Student: The target is a response regulator receiver domain-containing protein from Aquimonas.

Target sequence: MSGDKGQGLRLLHVEDDPAIRAIARIALTQVGQFTLLSCASGAEALENAPGFDPHILLLDVMMPGMDGPTTLRGLAGRMPLEDRLVMFMTAKVQPSDIEAYRAEGAQGVIIKPFDAMRLYRTVLDEWEALRERRSRA

Starting minibinder: LSARERRRIELAEFIAEEETILEWLRDLLRFARREGDAELFRETKRIRRAVRRRKARHIRELRA

Predicted structure:
Amino acid sequence: MSGDKGQGLRLLHVEDDPAIRAIARIALTQVGQFTLLSCASGAEALENAPGFDPHILLLDVMMPGMDGPTTLRGLAGRMPLEDRLVMFMTAKVQPSDIEAYRAEGAQGVIIKPFDAMRLYRTVLDEWEALRERRSRA
Amino acid sequence: LSARERRRIELAEFIAEEETILEWLRDLLRFARREGDAELFRETKRIRRAVRRRKARHIRELRA
């Protein structure tokens, strides 16, 4: 596989904090070389995600109004999520939280605070792991 | 908890988050300098200024 960064992969990022959203844009595009759609809310994501057709969905858990899990459920009703990587971003990770996120359809979590210079690698590692699991089925 | 107590907890959480964001921005500024990307460096500095201002406002409210 060519490229050791996110070239050719479409990533949807949903985050209500404008500063975190701006930092993630730099981390995922300038550093990670993904094709990025940034949404400020779950509602914006529901509206725009089907047309963007992301390979990867990175959803903040705690957002005003429509939280990450609710956003994911809404997306599942609007587009197929099979073969897409879904990850939540969260400040709290307890064993029961991990099980709940997996029950919602997430393949992993990113614990805040994250390293902005390594965020793209974390996402790529999970993408490659998902692809490997699916090729073995 | 009273509304005042909830707000004070919320402000403390915002300030802690802003401190973390400022650490991220320091790393990104070093990246932009290493890459020789002046436009990225200026954009990243602009974000840092906005976060510093936001943190200062939260600190003032917490102390009021």
């Amino acid at each position: 596989m060519s490229g050791d960064k996110g070239q050719g992969l479409r990533l949807l990022h949903v985050e209500d904090d404008p500063a975190i959203r701006a930092i993630a844009r730099i981390a995922l595009t300038q550093v990670g070389q993904f094709t990025l759609l940034s949404c400020a809310s779950g509602a914006e994501a529901l509206e725009n995600a089907p047309g963007f057709d992301p390979h990867i969905l990175l959803l903040d858990v705690m957002m005003p109004g429509m939280d990450g899990p609710t956003t994911l459920r809404g997306l599942a009703g609007r587009m197929p999520l099979e073969d897409r990587l879904v990850m939540f971003m969260t400040a709290k990770v307890q064993p029961s939280d991990i099980e709940a996120y997996r029950a919602e359809g997430a393949q992993g979590v990113i614990i805040k605070p994250f390293d902005a210079m390594r965020l793209y690698r974390t996402v790529l590692d999970e993408w490659e792991a998902l692809r490997e699991r699916r090729s073995r089925a | 908890l009273s509304a005042r107590e909830r707000r004070r907890i919320e402000l403390a959480e915002f300030i802690a988050e802003e401190e973390t964001i400022l650490e991220w921005l320091r790393d990104l500024l070093r990246f932009a300098r290493r890459e020789g990307d002046a436009e990225l460096f200026r954009e990243t500095k602009r974000i840092r200024r906005a976060v510093r201002r936001r943190k200062a406002r939260h600190i003032r409210e917490l102390r009021a």

Tutor: Every structure and binding outcome here comes from computed predictions, not measurements.

Student: Would the E17S+F31Y+L40F+E43H variant be preferred over the starting design for engaging the target?

Tutor: No, the start is predicted to bind far better. The binder's Glu43 forms a salt bridge with target Arg25, which His43 trades for packing on Ile26. Tyr31 keeps Phe31's contacts with target Val31 and Met117 but loses Gln30. Phe40 packs where Leu40 did, and Ser17 removes a negative charge near target Asp17. The lost contacts are plausible costs, though no substitution is isolated.

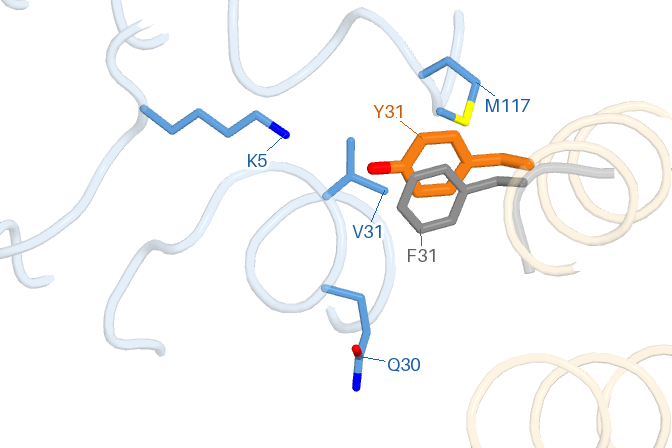
F31Y near target Gln30, Val31 and Met117, with the old side chain gray, the new one orange and target residues blue. The close-ups each come from a single predicted structure, whose polar contacts are dashed; the text goes by what most predictions agree on, which may be fewer bonds.

Student: Evaluate W24F+L25Q: better binder, worse binder, or equivalent?

Tutor: A much worse binder, by prediction. On the binder's first helix, Trp24 lies across target Ile23, Pro113, Phe114 and Ala116 and hydrogen-bonds to the Phe114 backbone. Phe24, smaller and without a donor, keeps only Ala116. Gln25 still meets target Ile23 as Leu25 did, so losing tryptophan is the likelier cause.

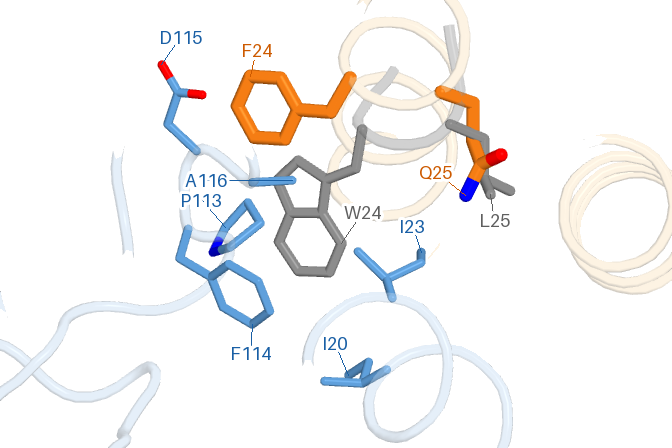
W24F+L25Q near target Ile23, Pro113, Phe114 and Ala116.

Student: Does T44I reduce the binder's affinity for the target?

Tutor: No, it raises the predicted affinity. Thr44, on the binder's second helix, only grazes target Ile26, whereas Ile44 packs against it. A larger nonpolar side chain probably suits that hydrophobic neighbor better than a hydroxyl does. This variant becomes the incumbent, the design to beat.

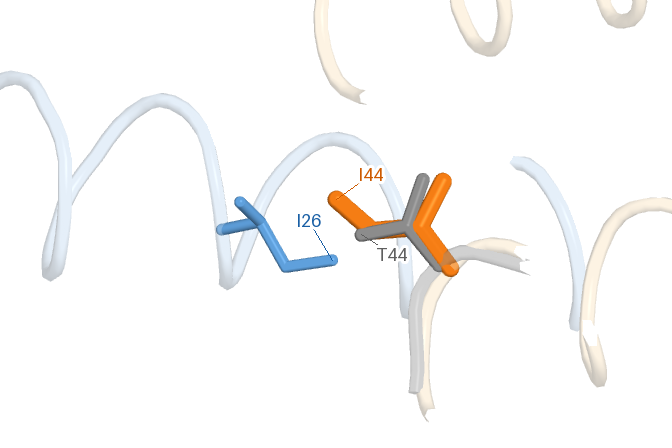
T44I beside target Ile26.

Student: Is the E17Y+T20Y+F31I+E43D variant a stronger binder?

Tutor: No, it is predicted to be far weaker. In the incumbent, Glu17 and Thr20 pack on target Ile20 and Pro113 respectively, Phe31 covers the patch around Met117, and Glu43 pairs with Arg25. The variant has no reliable pose, so its contacts are unknown. Crowding by the tyrosines and the shorter reach of Ile31 and Asp43 are only guesses.

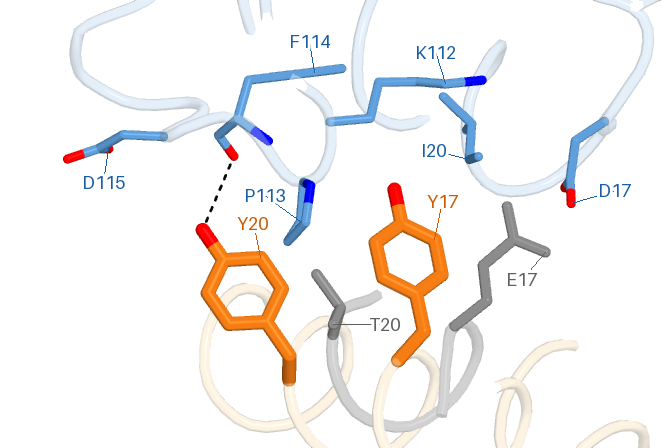
E17Y+T20Y near target Asp17, Ile20 and Pro113.

Student: Should I21V+R54Y be avoided?

Tutor: Yes, predicted binding drops sharply. The binder's Ile21 touches target Ala19, Ile20 and Ile23, while Val21 retains only Ile23. Tyr54 cannot replace Arg54's salt bridge with target Asp17 and finds no steady partner. Binder Leu28 also loses target Ile23, and Ile44 loses Ile26, suggesting a wider shift in the fit.

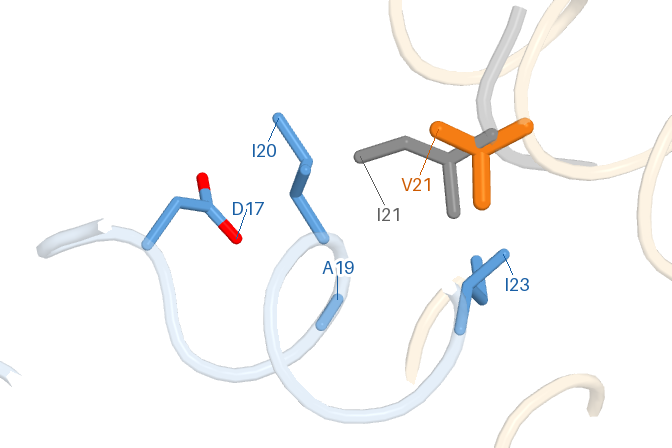
I21V near target Ala19, Ile20 and Ile23.

Student: Would L25M+L40Y be preferred over the incumbent?

Tutor: No, the incumbent is expected to bind far better. Met25 still packs on target Ile23, and Tyr40 on Ile26 and Gln30, just as the leucines did. The contacts don't explain this loss.

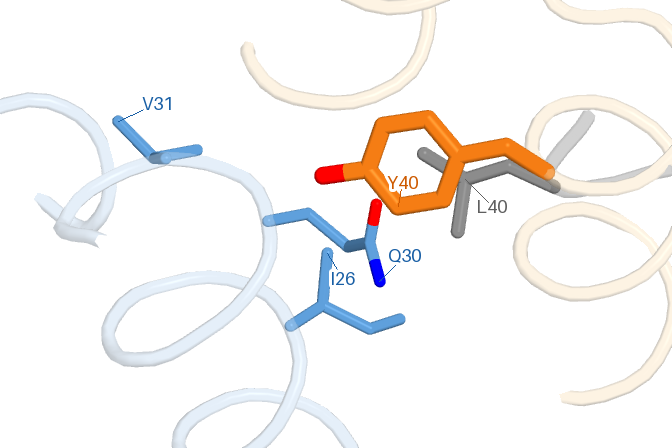
L40Y near target Ile26, Gln30 and Val31.

Student: How does W24Y+D27W rate: better, worse, or equivalent?

Tutor: Much worse in the prediction. Tyr24 preserves the hydrogen bond to the target's Phe114 backbone but loses Trp24's packing on Ile20 and Ala116. Trp27 rests on target Asp115, where Asp27 placed a like charge. The hydrogen bond may be insufficient without tryptophan's broad ring, although the bulk at 27 could also be responsible.

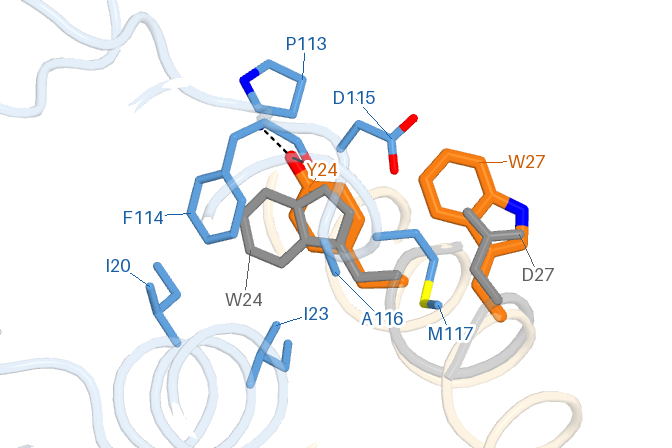
W24Y+D27W near target Ile20, Phe114, Asp115 and Ala116.

Student: Does D27K+R54I reduce affinity?

Tutor: Yes, predicted affinity falls steeply. Lys27 turns the repulsion with target Asp115 into a salt bridge, but Ile54 gives up the bridge to target Asp17, and binder Ile21 loses target Ala19. Both variants that remove Arg54 fare badly, which suggests its charge matters, though neither changes it alone.

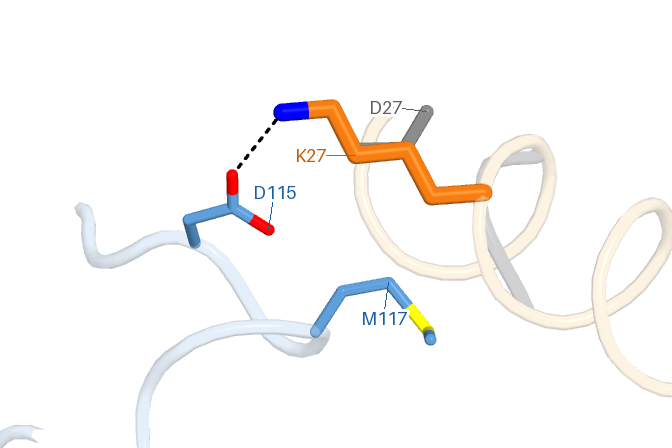
D27K near target Asp115 and Met117.

Student: Is I21A+L25T a stronger binder?

Tutor: Yes, it is predicted to be stronger and becomes the incumbent. Ala21 gives up Ile21's packing and merely brushes target Ile23, while Thr25 maintains Leu25's contact there. Binder Ile47 gains target Ile23 as Leu28 loses it. Perhaps smaller side chains let the helices settle differently around that residue. It also casts doubt on Val21's smaller size as the cause of the earlier loss.

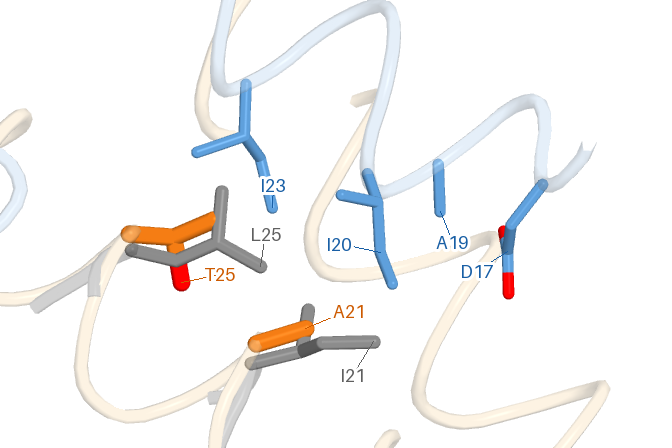
I21A+L25T near target Ala19, Ile20 and Ile23.

Student: Should L29A be avoided?

Tutor: Not necessarily; it is predicted to be neutral. Neither leucine nor alanine at this first-helix position makes steady contact with the target. The incumbent stays.

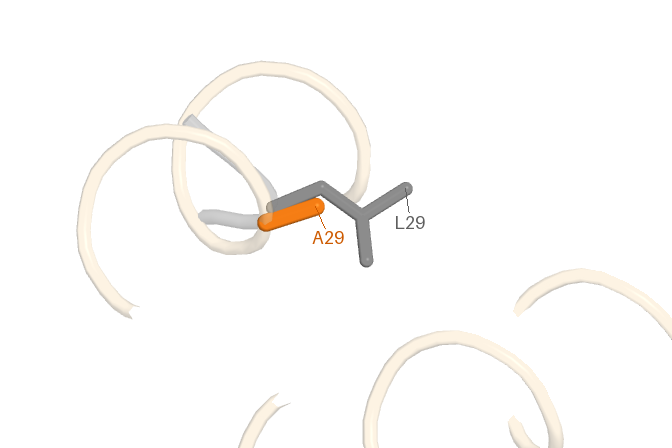
L29A, with no target residue close enough to draw.

Student: Would E19N+R33K be preferred over the incumbent?

Tutor: No, neither is predicted to bind better. One substitution removes a negative charge and the other conserves a positive one, but both binder positions lack a steady target partner before and after.

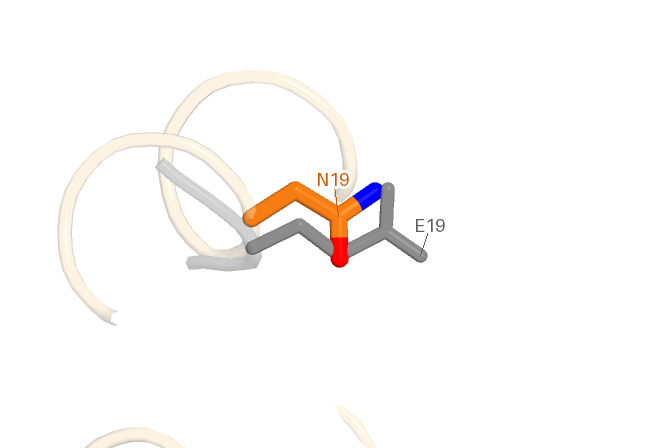
E19N, with no target residue within drawing range.

Student: Evaluate A12V+L22I: better, worse, or equivalent?

Tutor: Equivalent, as modelled. Both substitutions put branched nonpolar residues on the binder's first helix, and neither old nor new side chains engage the target consistently.

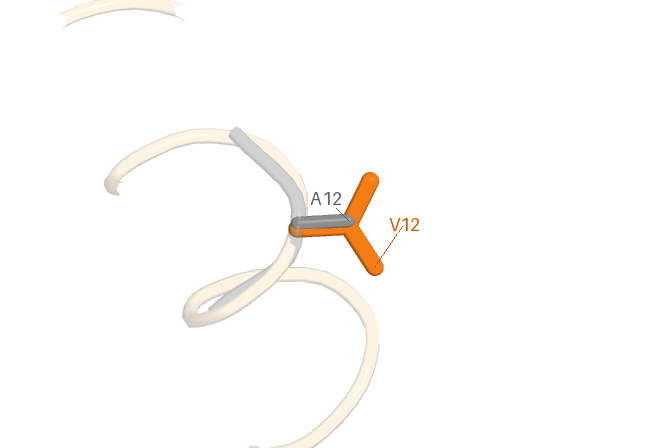
A12V, with no target residue near enough to show.

Student: Does E17H+F31L+E43V+V51A reduce affinity?

Tutor: Yes, the predicted reduction is large. The binder loses Glu17 near target Asp17, the Phe31 ring, the Glu43 charge that pairs with target Arg25, and Val51, which grazes target Ala19. No dependable pose emerges to show new contacts. Every variant replacing Glu43 so far does badly, but each also changes positions 17 and 31.

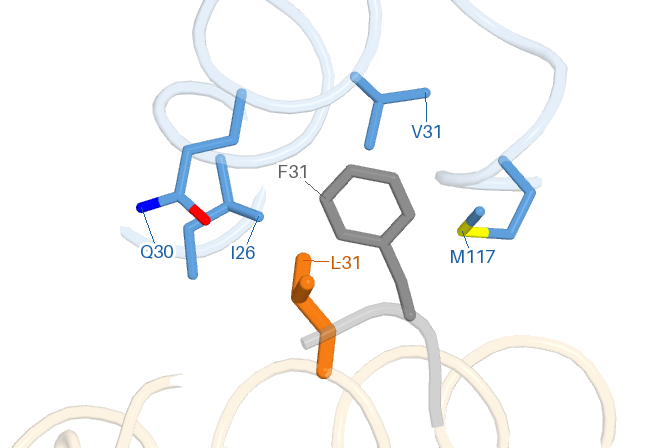
F31L near target Gln30, Val31 and Met117.

Student: Is E17M+I47F a stronger binder?

Tutor: No, it is expected to be much weaker. Met17 removes the like charge near target Asp17, while Phe47 replaces an isoleucine nestled against target Ala22 and Ile23. A ring may be too large there, but the pose is too uncertain to tell.

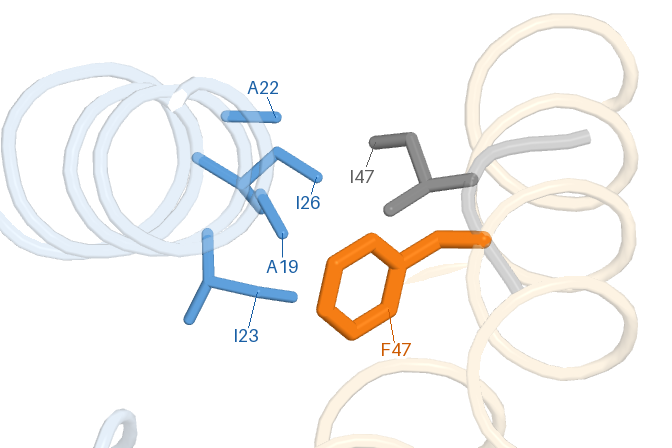
I47F near target Ala22, Ile23 and Ile26.

Student: Should E17T+A21L+E23G+F31W be avoided?

Tutor: Not necessarily; predicted binding is about level, so the incumbent stays. Thr17 sheds the charge near target Asp17 and skims Ile20. Leu21 packs on target Ile20 and Ile23, which Ala21 hardly reaches, and binder position 23 remains out of contact. Trp31 keeps Phe31's partners, and binder Leu28 gains target Met117. A larger aromatic seems tolerable at 31, though gains and losses could be cancelling.

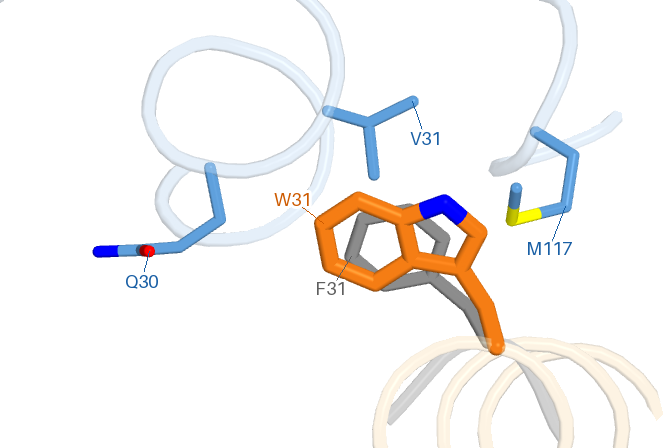
F31W near target Gln30, Val31 and Met117.

Student: Would E17T+L29A+R33K+E35K be preferred over the incumbent?

Tutor: Yes, it is predicted to bind better and takes over. Thr17 replaces Glu17's repulsion from target Asp17 with packing on Ile20. Lys35 lightly touches target Gln30, where Glu35 had no steady contact. Ala29 and Lys33 have no steady partners and appeared in neutral variants, so Thr17 or Lys35 is the likelier contributor. Neither is isolated, and Thr17 also appeared in a neutral variant.

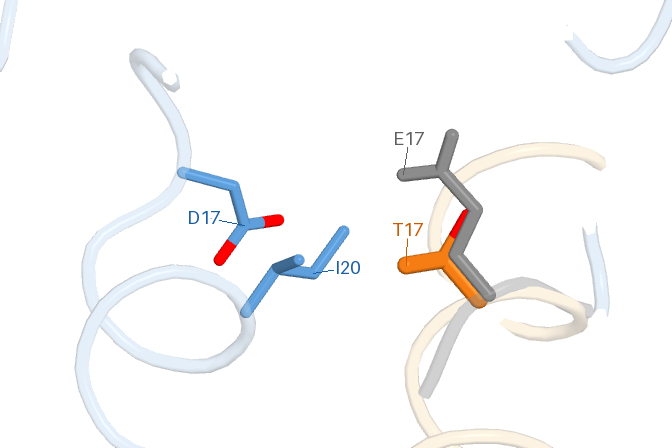
E17T near target Asp17 and Ile20.

Student: Is D37S better, worse, or equivalent?

Tutor: Equivalent by prediction, so it is not kept. Asp37, in the loop between the binder's helices, only brushes target Gln30. Ser37 loses that touch, while binder Glu43 gains packing on target Ile26. Neither change appears to matter much.

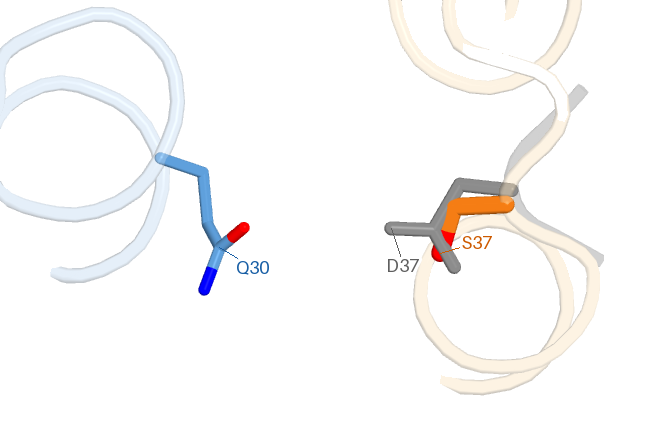
D37S near target Gln30.

Student: Does F31L alone reduce affinity?

Tutor: Yes, it lowers the predicted affinity. Leu31 keeps target Val31 and Met117 but loses Gln30. Binder Trp24 also loses target Ile20, while Asp27 gains Met117. Leucine probably covers this patch less well than phenylalanine. Tryptophan kept Gln30 in a neutral variant, whereas tyrosine lost it in a poor one, so being aromatic may not be enough.

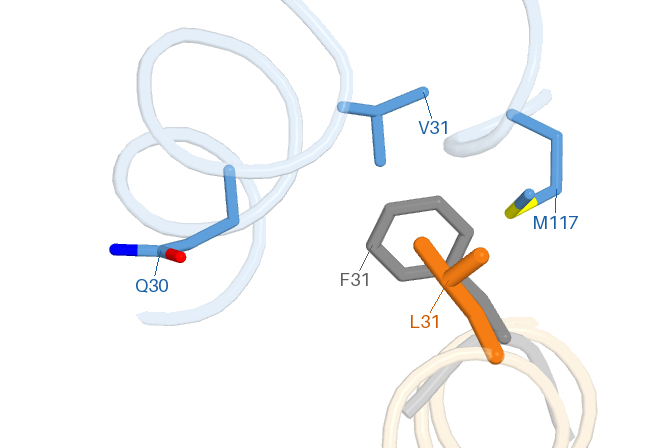
F31L beside target Gln30, Val31 and Met117.

Student: Which design is best overall?

Tutor: The one carrying T44I, I21A+L25T and E17T+L29A+R33K+E35K. It has a confidently modelled interface and is predicted to bind far better than the start.

Final sequence: LSARERRRIELAEFIATEETALEWTRDLARFAKRKGDAELFREIKRIRRAVRRRKARHIRELRA

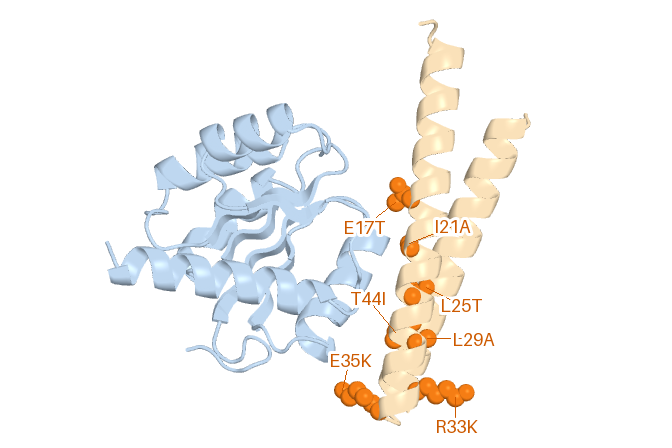
The final complex, with the target pale blue, the binder pale orange and side chains that differ from the start as orange spheres.

Student: What does this target want from a binder?

Tutor: The predictions favor a nonpolar core with complementary charges nearby. Binder Trp24 spans target Ile20, Ile23, Pro113, Phe114 and Ala116 and hydrogen-bonds to the Phe114 backbone. Position 31 suits phenylalanine, or possibly tryptophan, against target Gln30, Val31 and Met117. Aliphatic Leu28, Leu40 and Ile47 cover the target's helical face around Ala22 and Ile26. Isoleucine is favored over threonine at 44, although its packing on target Ile26 is not among the final design's main contacts.

They also favor keeping binder Glu43 opposite target Arg25 and Arg54 opposite Asp17, with threonine at 17 and the small Ala21 and Thr25 pair near target Ile23. That evidence comes from combined substitutions. Binder Asp27 still faces a like charge in target Asp115, and a replacement remains untested on its own.

The predictions argue against leucine at 31 and, less directly, against smaller rings at 24, aromatics at 40 or 47, and breaking either salt bridge. Changes away from the interface, at binder positions 12, 19, 22, 29 and 33, appear to make little difference.